User: How can a small protein grip a site where oily side chains lie among lysines and arginines, beside a strand with backbone hydrogen bonds to satisfy? The target is a bacterial PIN domain ribonuclease of the VapC toxin family.

Target: MRITMPKKSDLFVDTSGWACYLMKDEDETHSLVAAFVQSMLKKRRHLVTTNYVIAELVALLSSRYHLSRNRVIAGINEIRRDARIEIVHIDQTLDEEAWTLLEKRHDKEWSLVDTSSFVVMECFKITQAVTTDHHFSQAGLEQIPESIRKFR

Starting minibinder: PEDLAEDFYQYLLEVGPEEEVEFDVDLLRRYNDHPEELLAYAIRQGDEVLARYFRAFVREMERRRRAQ

Reply: The structures here are computed, and every outcome rests on a prediction of the interface, not a measured affinity. The starting binder pairs its backbone with target M1, I3 and M5, while its first helix lies against target M5, I144 and F151. Each step makes changes to the template, meaning the best binder so far.

User: What do Q10I and V15N do in that first helix?

Reply: The pair comes out ahead in the prediction and becomes the template. Binder Q10 only grazes target E146, whereas I10 rests against target I148. N15 hydrogen-bonds to target K43, which valine's side chain cannot do. Either the nonpolar contact or the polar one could explain the gain.

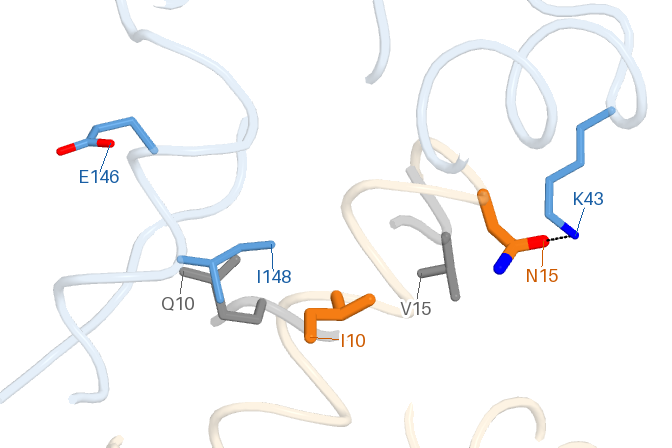
Q10I and V15N near target K43, E146 and I148, with old side chains gray, new ones orange and target residues blue. Only one of the repeated predictions is pictured each time, with dashes for its possible hydrogen bonds; the text goes by what most predictions agree on, which may be fewer bonds.

User: What about D24Y and V25I, where the binder's strand meets its second helix?

Reply: They are computed to be strongly unfavorable. D24 has little contact, but V25 bonds to the backbone of target M1 and nestles among target M1, I3 and F151. The variant has no reliable placement, so crowding there is only a guess.

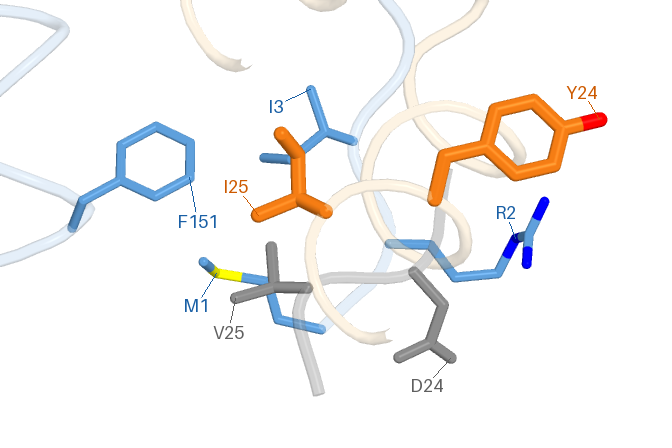
D24Y and V25I overlaid on the template's pose, beside target M1, R2, I3 and F151.

User: And E18L with E20V, in the loop before the strand?

Reply: This design is less likely to bind, by the model. Leucine gives up E18's salt bridge to target K8, and valine only brushes target T4, where E20 rests. Binder P17 also loses target M5. Nonpolar side chains seem a poor match for this polar stretch.

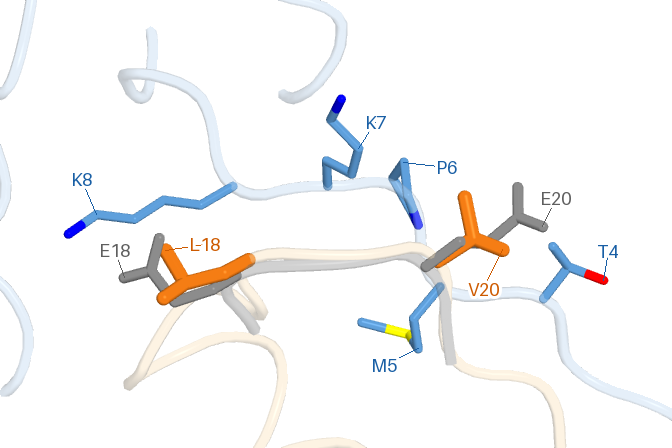
E18L and E20V along target T4 through K8.

User: How do E14I and E36R fare?

Reply: They come out far ahead in the prediction, and both join the template. In the first helix, E14 lies against target M40 and K43, while I14 meets target F36 and S39 and hydrogen-bonds through its backbone to target R45. Binder I10 now reaches F36 too. Covering that aromatic ring plausibly helps. Binder position 36, in the third helix, has no lasting contact either way, though its contribution cannot be separated out.

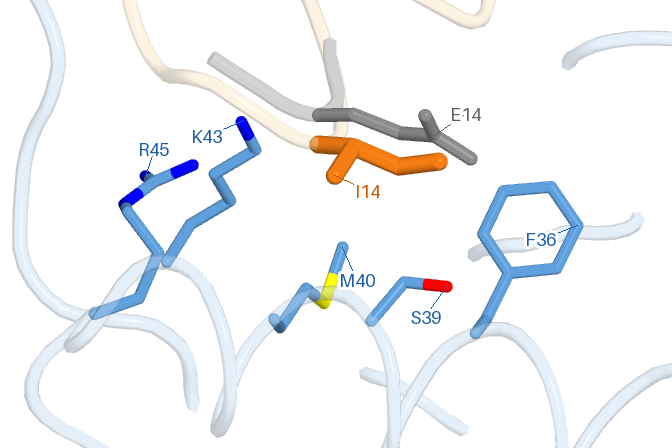
E14I among target F36, S39, M40, K43 and R45.

User: What happens with E6D and I10Q in the first helix?

Reply: Binding becomes much less likely, by the model. E6 touches target F151 and forms a salt bridge with target R152, but the shorter aspartate merely skims target K150. Glutamine surrenders I10's hold on target F36 and I148, and binder Y9 loses its hydrogen bond to target S147. Both reach and nonpolar surface may matter.

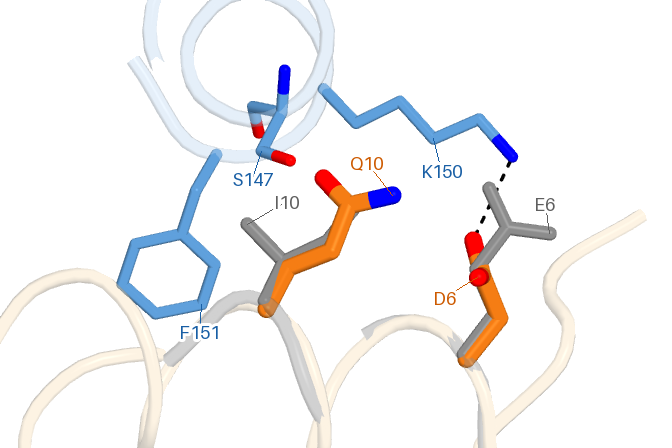
E6D and I10Q near target S147, K150 and F151, with the template overlaid on the new pose.

User: Suppose the changes are Y9L and E18D?

Reply: That step falls far behind in the prediction. Binder Y9 sets its ring among target I3, M5, I148 and F151 and hydrogen-bonds to target E142 and S147. Leucine lacks both ring and hydroxyl, and aspartate shortens the acid that reaches target K8. With no dependable pose, these remain possible causes.

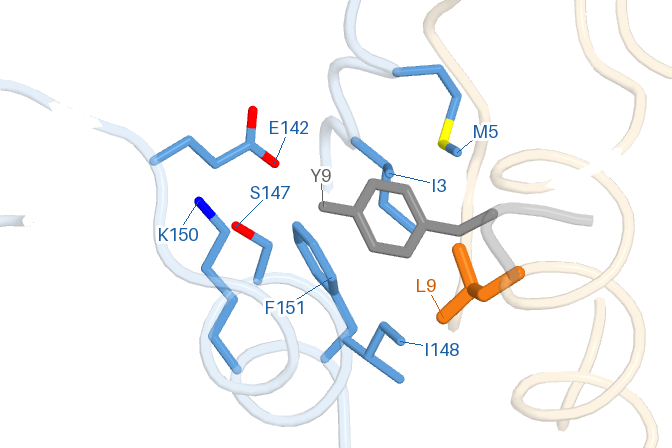
Y9L amid target I3, M5, E142, S147, I148 and F151.

User: What comes of E6I with D24F?

Reply: The computed effect is very unfavorable. Isoleucine cannot replace E6's salt bridge to target R152, and phenylalanine puts an oily ring where D24 hardly meets the target. The new contacts are too uncertain to describe.

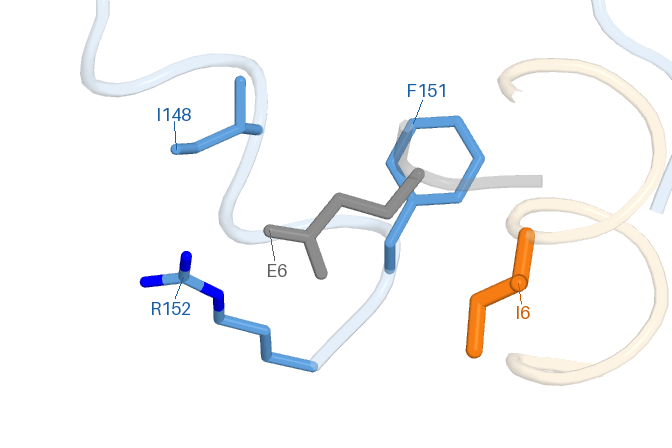
E6I superimposed on the template's pose, near target I148, F151 and R152.

User: And E6K with I10L?

Reply: These come out behind in the prediction. K6 lies against target I148 and F151, but brings a positive charge near target R152, probably turning attraction into repulsion. L10 keeps target F36 yet loses I10's contact with I148, so side-chain shape may count too.

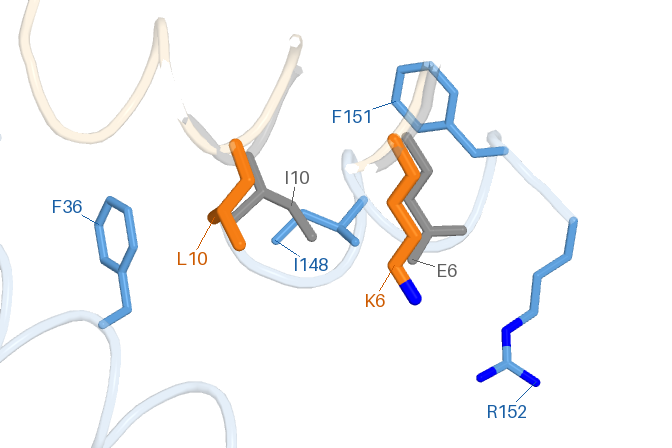
E6K and I10L facing target F36, I148, F151 and R152.

User: How about Y9M and V21T?

Reply: By the model, this variant is far less likely to bind, and its position on the target is unresolved. Methionine is nonpolar but cannot reproduce Y9's hydrogen bonds to target E142 and S147. In the strand, V21 pairs with target M5 through backbone atoms that threonine also has, so that contact suggests no obvious penalty.

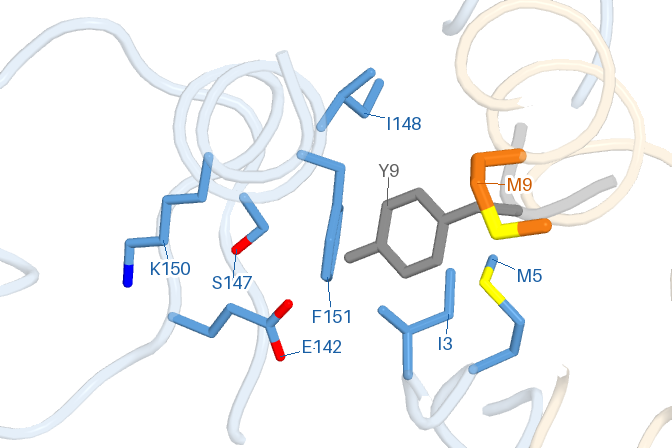
Y9M surrounded by target I3, M5, E142, S147 and F151.

User: Where do A5Q and I14T leave the design?

Reply: Far behind in the prediction, with no trustworthy pose. In the template's first helix, little A5 sits against target F151, and I14 against target F36 and S39. Glutamine may be too bulky for its spot, and threonine may offer F36 too little nonpolar surface.

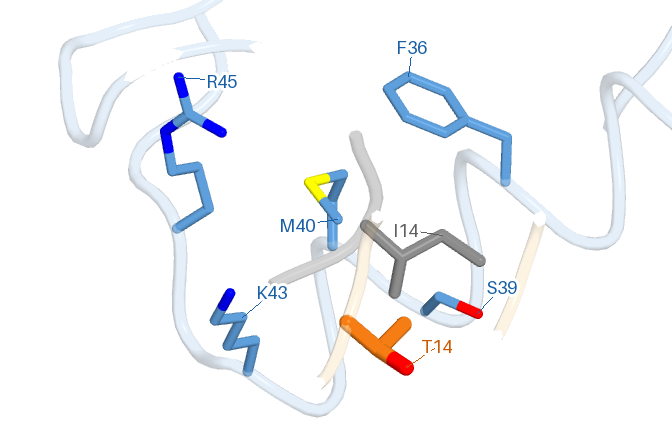
I14T beside target F36, S39, M40, K43 and R45.

User: What is the effect of I14E and E20F?

Reply: Together they are computed to be highly unfavorable. E14 retains I14's partners, adds target M40 and K43, and hydrogen-bonds to target S39. F20 shifts from target T4 to P6. However, binder I10 loses target F36, and binder L13 trades target I144 for F36 and I148. Touching more residues need not help, perhaps because a charge beside an oily ring is costly to strip of water.

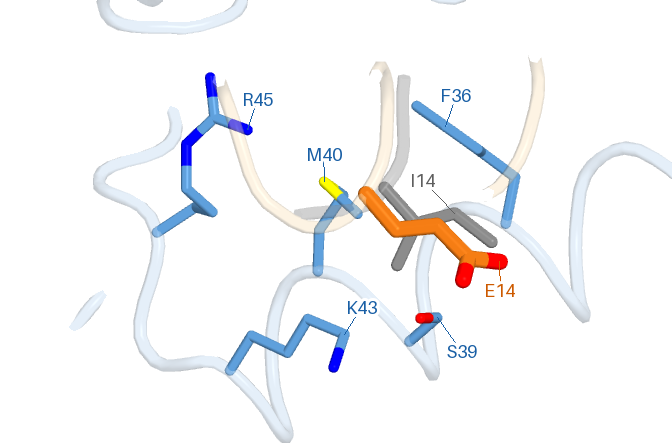
I14E with target F36, S39, M40, K43 and R45.

User: What if A5L accompanies F23Y in the strand?

Reply: The model makes binding much less likely. L5 still touches target F151, as A5 does. Y23 keeps F23's backbone pairing and side-chain contact with target I3 but loses F151, as does binder E6. Extra bulk or the added hydroxyl may disturb the fit around that ring.

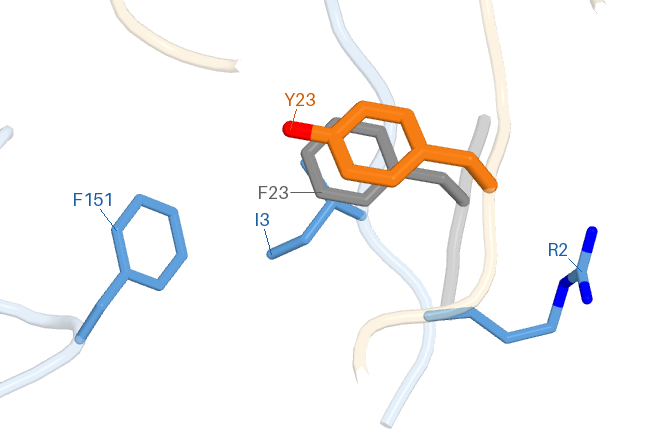
F23Y next to target R2, I3 and F151.

User: And A5V together with E6K?

Reply: This step lands far behind in the prediction. V5 maintains contact with target F151, but K6 exchanges F151 and the salt bridge to target R152 for target I148. Farther along, binder I10, L13 and I14 lose target F36, I144 and R45 respectively, suggesting that the helix sits differently.

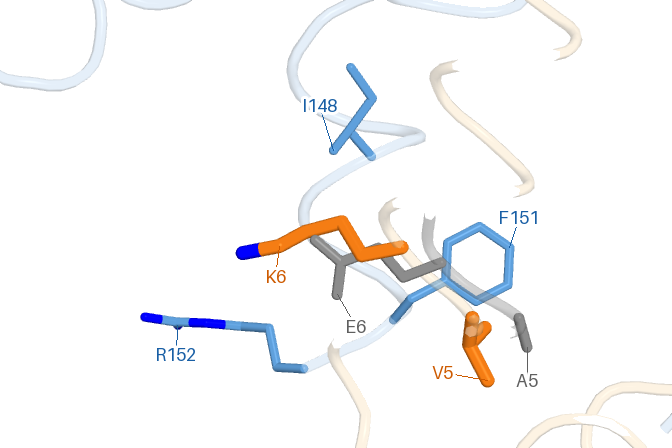
A5V and E6K near target I148, F151 and R152.

User: What do the loop changes G16H and E20K do?

Reply: They are computed to be strongly unfavorable, and no clear arrangement emerges. In the template, G16 grazes target K8 and R45, while E20 rests on target T4. Histidine may restrict a turn that glycine allows, and lysine adds positive charge near an already positive segment.

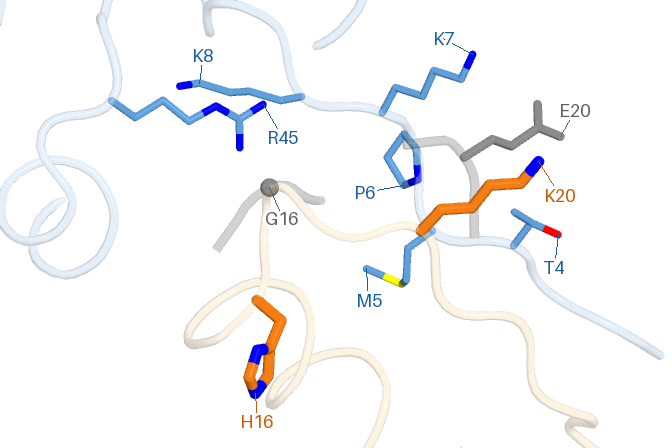
G16H and E20K by target T4 through K8 and R45.

User: How does N15H with E18K turn out?

Reply: It is far less likely to bind, according to the model. N15 leans on target K43, and E18 pairs with target K8. Lysine could repel K8, but the variant cannot be placed with confidence, and histidine's role is unclear.

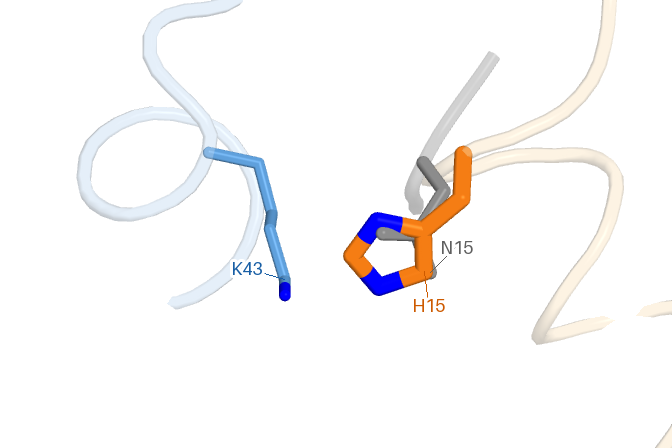
N15H laid onto the template's pose beside target K43.

User: What about P17E and D24E?

Reply: The prediction puts them far behind. Binder P17 touches target M5 and shares a backbone hydrogen bond with target K8, while D24 only skirts target M1 and R2. Losing proline's rigidity might loosen the loop, though there is no reliable pose to support this.

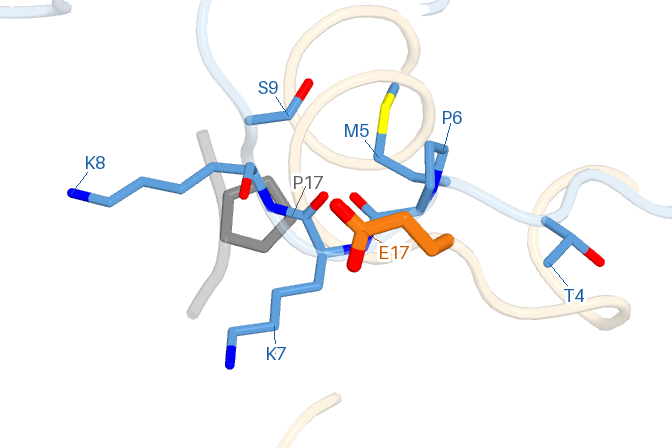
P17E overlaid on the template's pose along target T4 through S9.

User: And E18Y with V21L?

Reply: This pair is computed to be very unfavorable. L21 preserves V21's backbone bond to target M5, but Y18 replaces the salt bridge to target K8 with a glancing touch. Binder I10 and N15 also lose target F36 and K43 respectively. A new salt bridge from binder D24 to target R2 apparently cannot compensate.

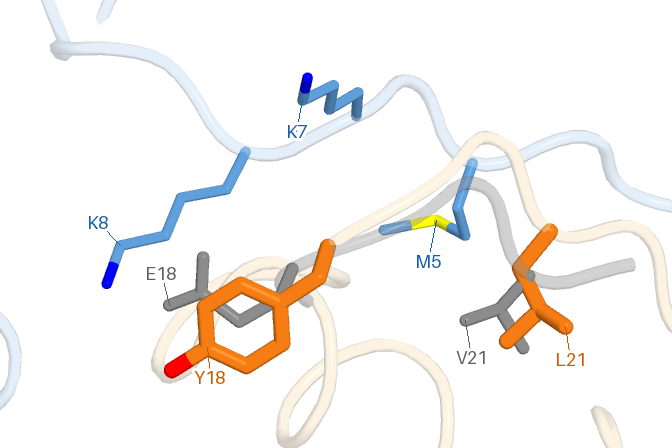
E18Y and V21L near target M5, K7 and K8.

User: Which design is best overall?

Reply: The template carrying Q10I, E14I, V15N and E36R. It comes out far ahead of the start in the prediction, with a confidently modelled interface.

Final design: PEDLAEDFYIYLLINGPEEEVEFDVDLLRRYNDHPRELLAYAIRQGDEVLARYFRAFVREMERRRRAQ

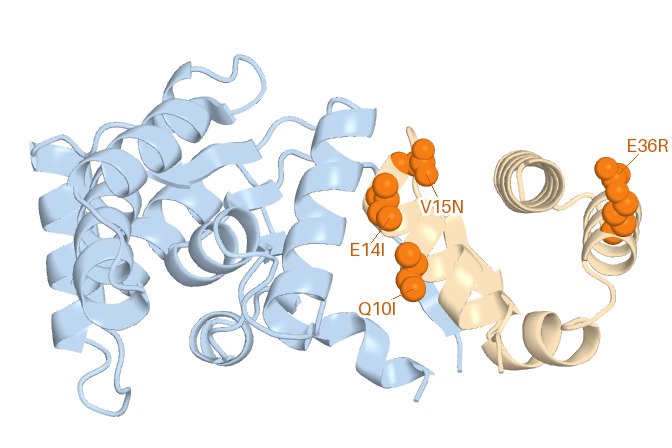
The whole final complex, with the target pale blue, the binder pale orange and side chains that differ from the start as orange spheres.

User: What does this target want from a binder?

Reply: Because the changes come in pairs, preferences at single positions are inferences. The predictions favor a largely nonpolar face on the binder's first helix: small A5 against target F151, isoleucines at 10 and 14 over target F36, and L12 and L13 against target M5. Binder Y9 supplies both a ring for the oily patch and hydrogen bonds to target E142 and S147.

They also favor backbone pairing from binder P17, V21, F23 and V25 to target K8, M5, I3 and M1 respectively, with F23 and V25 closing around target F151. At the rim, binder glutamates 6, 18 and 22 meet target R152, K8 and R2, and polar N15 sits beside target K43.

By these predictions, the binder changes to avoid are shortening, neutralizing or reversing the acids at 6 and 18, removing the tyrosine at 9, making 10 or 14 polar, enlarging 5, 23 or 25, and replacing the loop's glycine or proline.